Designing a minibinder against a DUF1499 domain-containing protein from a Bdellovibrionales bacterium

Target sequence: MGLYPPLINDITTDYQNPPAFLFHAKEEPKRTWTYPQEQAKDQKKNYPEVQPLEGPSDMSADQVFVVVLEVAREQKDWKILFTDKDNRRIEGSAVTALLRFRDDFAIEVRTFAEGDIPAKTQVHMRSKSRLGRSDFGANSKRIVSFFAQVKKRFSQGN

Starting binder: VDEEFFVYLYQLADTAAEIAKYRRALRNGGDDDDEDYVDEEELQEMEEEFNAAARRLLEYARRQ

A model of the two together, with the target as the first chain:
Amino acid sequence: MGLYPPLINDITTDYQNPPAFLFHAKEEPKRTWTYPQEQAKDQKKNYPEVQPLEGPSDMSADQVFVVVLEVAREQKDWKILFTDKDNRRIEGSAVTALLRFRDDFAIEVRTFAEGDIPAKTQVHMRSKSRLGRSDFGANSKRIVSFFAQVKKRFSQGN
Amino acid sequence: VDEEFFVYLYQLADTAAEIAKYRRALRNGGDDDDEDYVDEEELQEMEEEFNAAARRLLEYARRQ
């Protein structure tokens, strides 16, 4: 479709275990925070670029989280509402350009062990609109842009 | 006006359609089994955000 993008507005890097909005759900329990599983096929088809970010092999999950949090705090138009350093989770909100629609995001730094392979670290993110049926790509762009900035920061050391 | 204005306009139209659907459901006495149900407080918040966005788009158009 030319000018009309897919009618989805809740974008996640992990369809089976979407980053949770635990803090948001406590603060606004009347809102729906469940990821809409029926839309996963549409997200995968239209936004295949939304993927988890691989942490460098020479960084621990805690080191990755410090970088992720630093970059998150530098984002224009973001507010960090909740940080859980023990579980490596961040929840916050963002506003879109011009129209200033409020979106919510959750970021998780996860570790995975796989047999004899050293533990791998991934950064996962979910970004969700409050208003509208389509986000016109805003949430997917937010995830991809943020991960690109985090990845660049990994290469700058410390 | 430029092409970006029309993208924003479509965003507003999409939110207006969503709000109109909820207004109709609430006016018709929708029940909690209806997936289109929102309460009056949530609907008012949606309307306020829409109105603010519409004013911002109008200001953007005036600067073109």

All structures and binding effects here are computed estimates that only experiments could confirm.

Problem: In the starting binder's first helix, Y10 rests against target L3 and F136, while I19 makes no lasting contact. What follows from Y to R at position 10 and I to L at position 19?

Solution: This design is expected to be a much weaker binder. It cannot be placed reliably on the target, so no contacts reveal which edit matters. The starting binder remains the current lead.

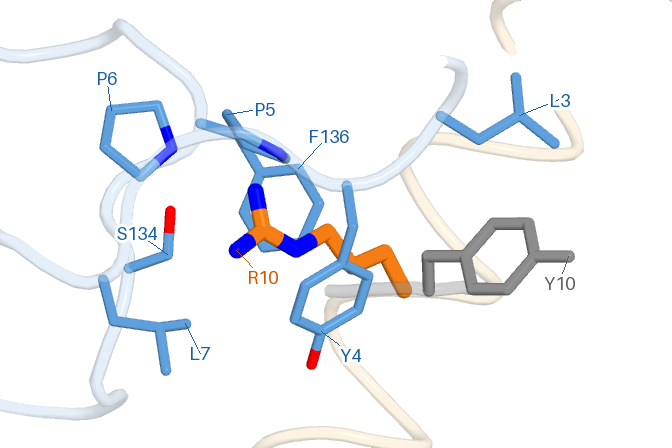
Y to R at position 10, laid onto the earlier pose near target L3 and F136, with the old side chain gray, the new one orange and target residues blue. The close-ups each come from a single predicted structure, whose polar contacts are dashed; some don't hold up in repeat predictions, and the text doesn't count them.

Problem: Binder E18 lies against target G132 and R133, hydrogen bonding to the G132 backbone. E49, in the second helix, contacts target F101 and L131 and bonds to the R102 backbone. What about E to D at position 18 with E to K at position 49?

Solution: Predicted binding is essentially unchanged. D18 keeps the hydrogen bond, while K49 only grazes F101, suggesting that E49's contacts are dispensable.

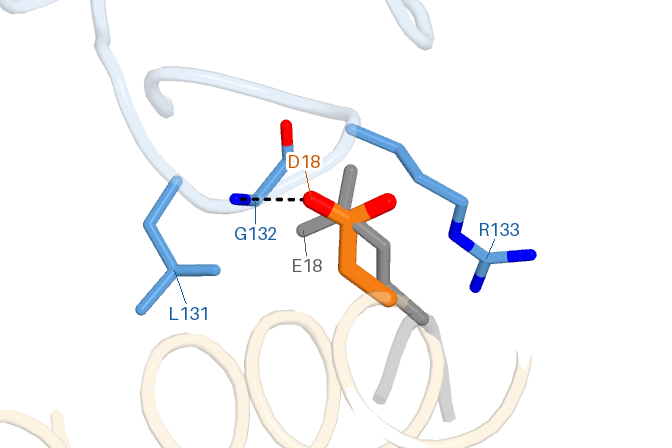
E to D at position 18, beside target L131, G132 and R133.

Problem: Binder Q11 contacts target L99 and F136, and L12 brushes target L99 and F101. How does Q to D at position 11 with L to F at position 12 fare?

Solution: It is predicted to bind far more weakly, with no dependable placement. A short acid may suit these hydrophobic neighbors poorly, or the larger ring may crowd them.

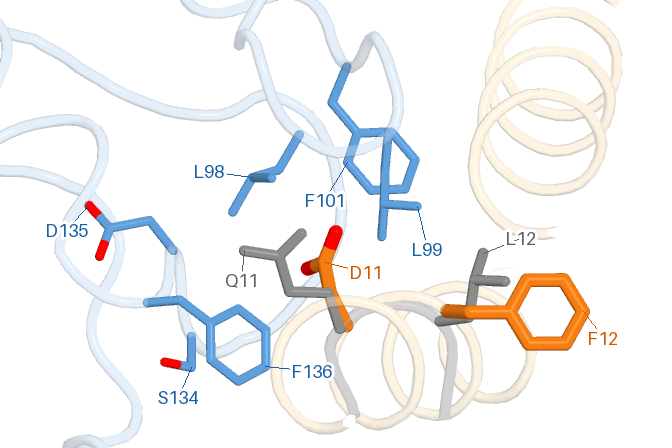
Q to D at position 11 and L to F at position 12, near target L99, F101 and F136.

Problem: Binder Y8 covers target L98 and L99. R56 lies along target R100 and hydrogen bonds to the L99 backbone. What do Y to V at position 8 and R to Q at position 56 do?

Solution: The pair is expected to hurt badly. V8 still meets both leucines, and Q56 keeps R100 but loses the hydrogen bond. These modest shifts do not explain so large a drop.

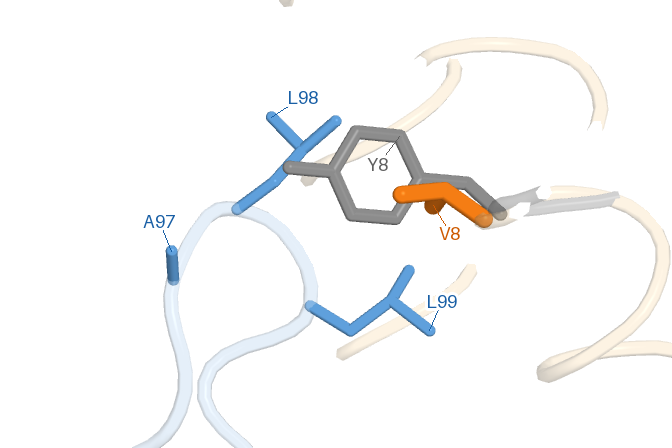
Y to V at position 8, beside target L98 and L99.

Problem: Binder E18 and R56 bond to the target backbone at G132 and L99, respectively. What happens with E to D at position 18 and R to L at position 56?

Solution: Little change in binding is expected. D18 again holds G132, and L56 leans on L99 and R100 without a hydrogen bond, so that bond seems optional.

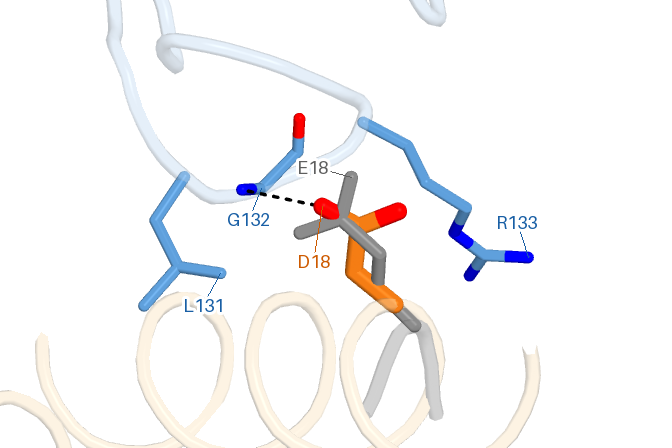
E to D at position 18, next to target G132 and R133.

Problem: Binder Y8 sits on target L98 and L99, and E49 contacts target F101, L131 and R102. Does Y to N at position 8 with E to A at position 49 help or hurt?

Solution: It is predicted to bind more tightly and becomes the current lead. N8 retains both leucine contacts, while A49 just reaches F101 and L131. Removing an acid from that greasy patch may be useful, though neither edit is tested alone.

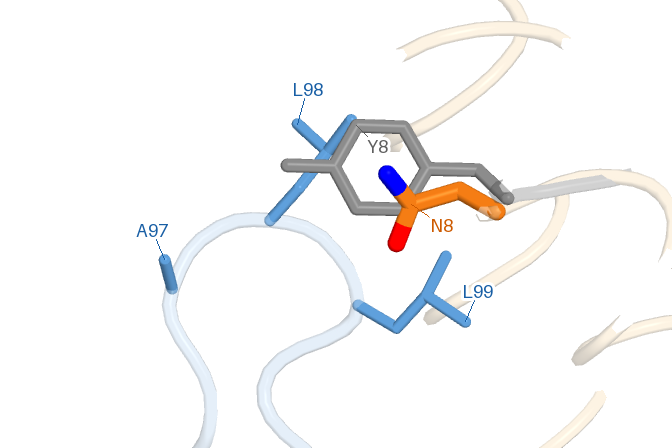
Y to N at position 8, beside target L98 and L99.

Problem: Binder A13 has no lasting contact, T15 meets target F101 and L131, and M46 meets target L131. What comes of A to I at position 13, T to V at position 15 and M to A at position 46?

Solution: This design is expected to be a stronger binder, and all three edits enter the current lead. V15 keeps both partners, A46 only skims L131, and I13 stays off the target. Replacing threonine's hydroxyl with a methyl plausibly suits the nonpolar patch, but the credit cannot be divided.

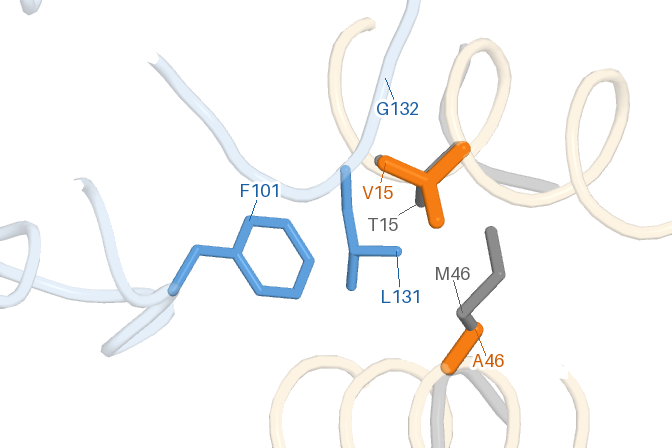
T to V at position 15 and M to A at position 46, near target F101 and L131.

Problem: Binder E4 grazes target L98, and A46 grazes target L131. What about E to D at position 4 with A to G at position 46?

Solution: The edits are expected to make little difference. D4 loses its slight contact and G46 still brushes L131, so both positions appear peripheral.

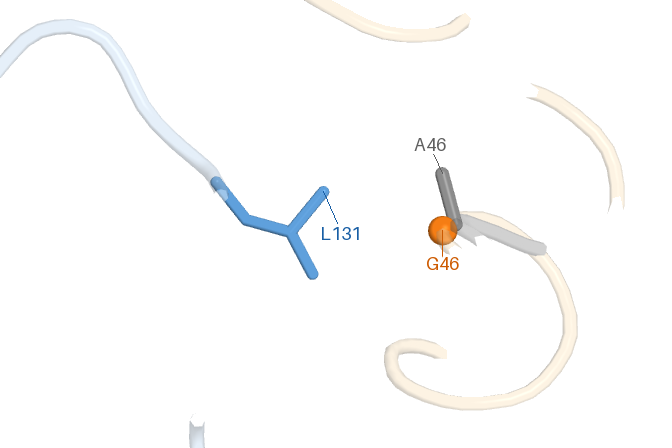
A to G at position 46, near target L131.

Problem: Binder E18 bonds to the backbone of target G132, while A46 lightly touches target L131. What follows from E to G at position 18 and A to L at position 46?

Solution: Much weaker binding is predicted. G18 leaves the target, L46 presses on L131, and binder E42 and E45 lose their contacts with target R31. Glycine may loosen the first helix, or leucine may shift the second.

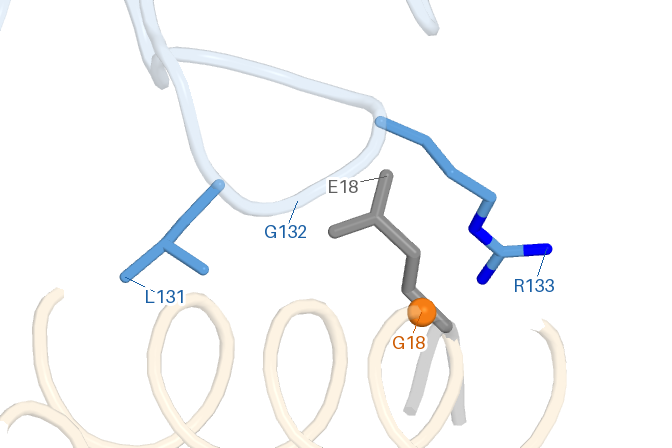
E to G at position 18, near target G132 and R133.

Problem: Binder E42 forms a salt bridge with target R31, and L57 skims target L98 and L99. How does E to W at position 42 with L to V at position 57 compare?

Solution: It is expected to be a weaker binder. W42 contacts L131 instead of R31, while V57 touches much what leucine did. The bulky ring may fit poorly, or valine may weaken the helix.

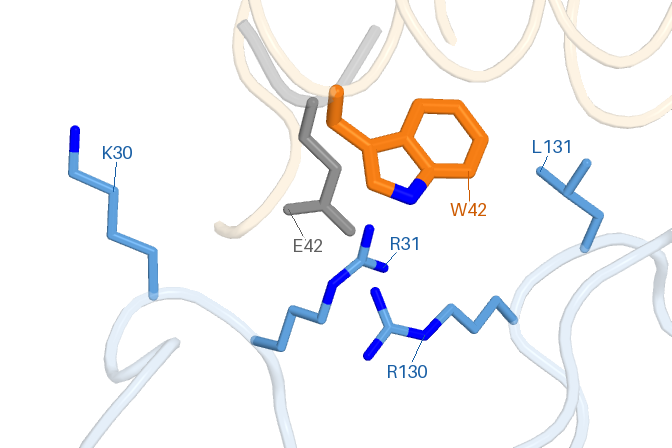
E to W at position 42, near target R31 and L131.

Problem: Binder Q11 now contacts target L99, F101 and F136, and E42 pairs with target R31. What do Q to K at position 11 and E to M at position 42 do?

Solution: Together they are expected to help, and this design becomes the current lead. K11 keeps all three contacts and adds hydrogen bonds to the target backbone at L131 and S134. M42 stays against R31 without a salt bridge. Lysine probably suits its site because its carbon chain lines hydrophobic residues while its amine reaches backbone oxygens, though its contribution is not isolated.

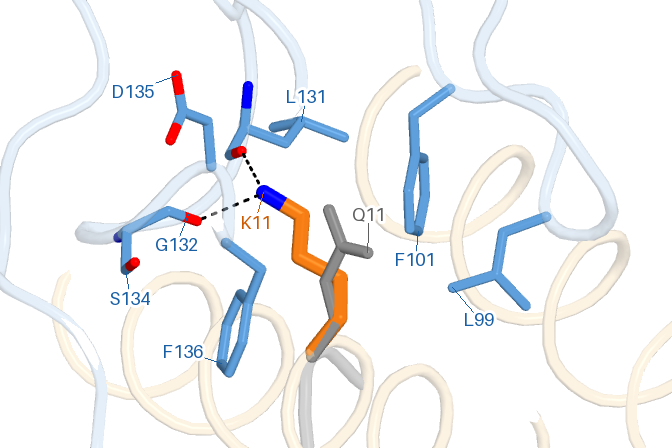
Q to K at position 11, among target L99, F101, L131, S134 and F136.

Problem: Binder E18 holds target G132, and A53 sits against target L99 and F101. What happens with E to R at position 18 and A to K at position 53?

Solution: The design is predicted to bind far more weakly. R18 keeps the G132 bond and K53 adds backbone bonds to L99 and R100, but binder K11 loses its L99 contact and L131 bond. A long side chain at 53 may disturb the central fit, and R18 may also repel target R133.

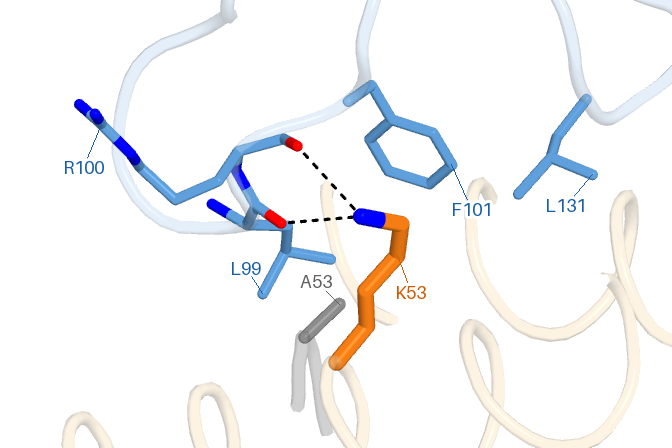
A to K at position 53, beside target L99, R100 and F101.

Problem: Binder E18 bonds to target G132, while K21 has no lasting contact. What about E to Q at position 18 with K to R at position 21?

Solution: Binding is predicted to stay about level. Q18 only brushes G132, R21 approaches the similarly charged target R133, and binder D14 loses its salt bridge to R133. Neither that bridge nor the G132 bond appears essential.

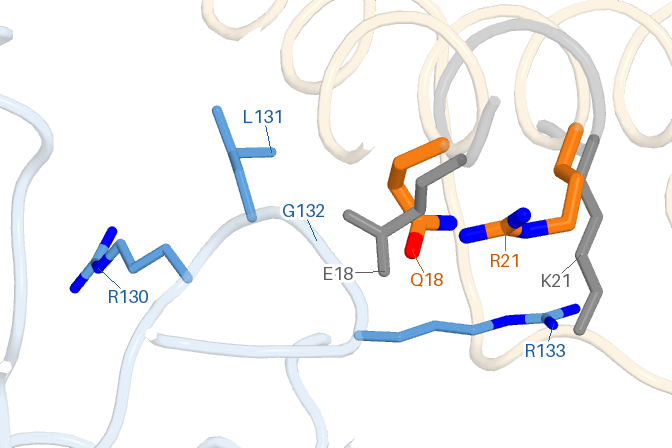
E to Q at position 18 and K to R at position 21, near target G132 and R133.

Problem: Binder L12 contacts target L99 and F101, and V15 contacts target F101 and L131. How do L to P at position 12 and V to A at position 15 fare?

Solution: They are expected to hurt severely. P12 loses F101, while A15 keeps both partners with less bulk. Proline probably distorts the helix, and alanine may underfill the patch.

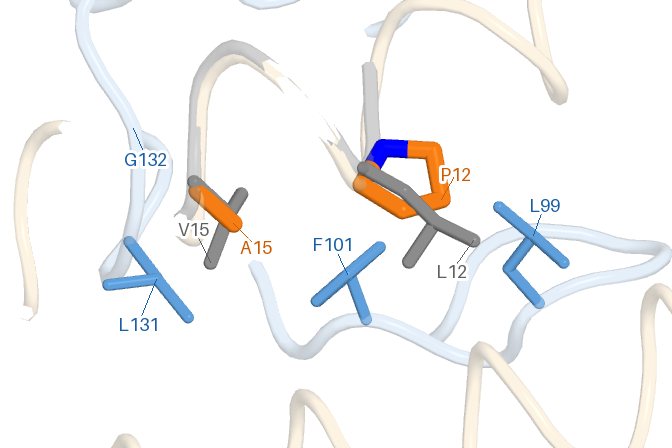
L to P at position 12 and V to A at position 15, near target L99, F101 and L131.

Problem: Binder K21 stays clear of the target, and R56 lies along target R100. What comes of K to R at position 21 with R to N at position 56?

Solution: An equally strong binder, roughly, is expected. R21 meets target R133, and N56 trades R100 for a bond to the target L98 backbone. Gains and losses may offset each other.

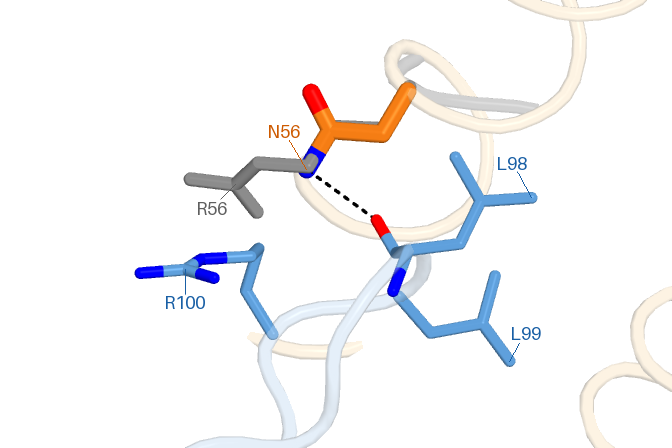
R to N at position 56, near target L98, L99 and R100.

Problem: Binder V7 touches target F136, and R56 touches target R100. What follows from V to I at position 7 and R to N at position 56?

Solution: Predicted binding hardly moves. I7 loses F136 and N56 only skims L98, L99 and R100, suggesting that both original contacts are secondary.

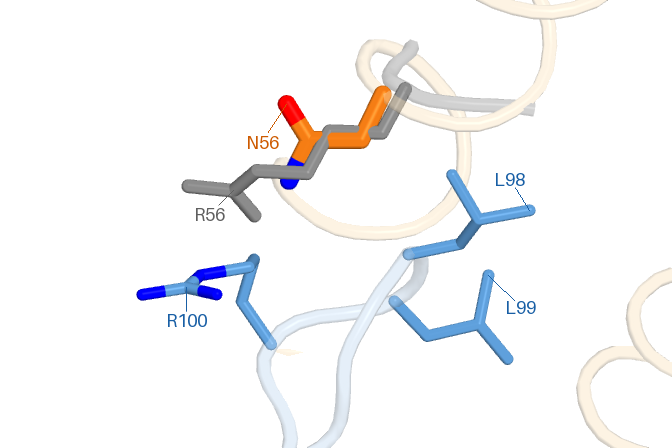
R to N at position 56, beside target L98, L99 and R100.

Problem: Binder Y10 rests on target F136, and R56 on target R100. What about Y to R at position 10 with R to K at position 56?

Solution: No real change in binding is expected. R10 contacts target P5 and F136, and K56 keeps R100. The first design's predicted loss may therefore reflect its edit at 19 or its different background.

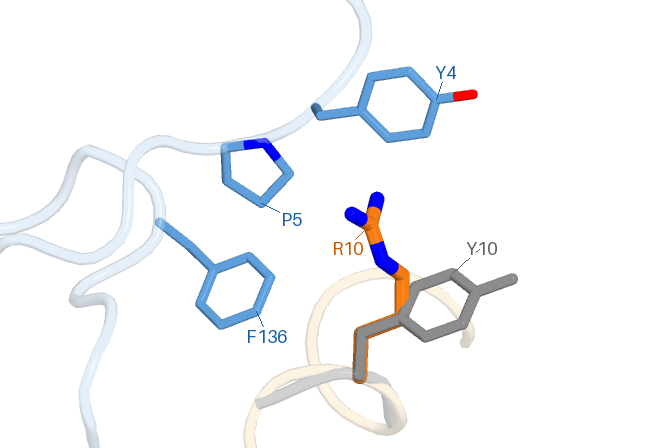
Y to R at position 10, near target P5 and F136.

The best design overall carries N8, K11, I13, V15, M42, A46 and A49. It has a confidently modelled interface and is predicted to bind far more tightly than the starting binder.

Final binder: VDEEFFVNLYKLIDVAAEIAKYRRALRNGGDDDDEDYVDEEMLQEAEEAFNAAARRLLEYARRQ

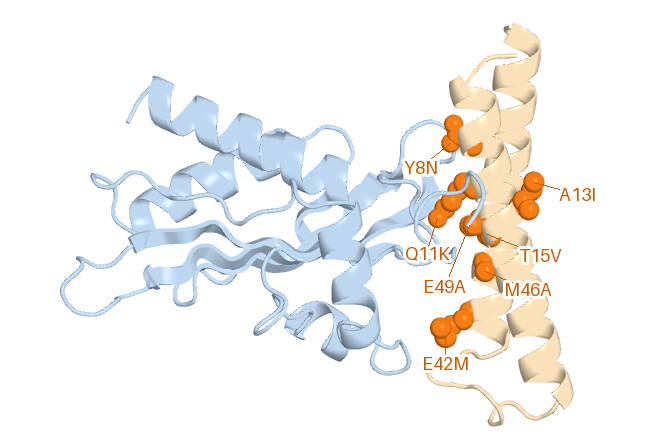
The final complex, with the target pale blue, the binder pale orange and side chains that differ from the start as orange spheres.

The predictions favor covering target L99, F101, L131 and F136 with compact hydrophobic side chains: binder L12 and V15, with small alanines at 49 and 53. They also favor polar groups that reach the target backbone from L131 to S134: lysine at binder position 11, aspartate at 14, and glutamate or a similar residue at 18. Around the edge, N8 meets target L98 and L99, M42 and E45 meet target R31, and positions 10, 21 and 56 tolerate some variety.

The predictions disfavor designs with an acid at 11, proline or phenylalanine at 12, glycine or arginine at 18, tryptophan at 42, lysine at 53, or V8 combined with Q56. Each of these comes from paired edits, so the individual warnings remain inferences.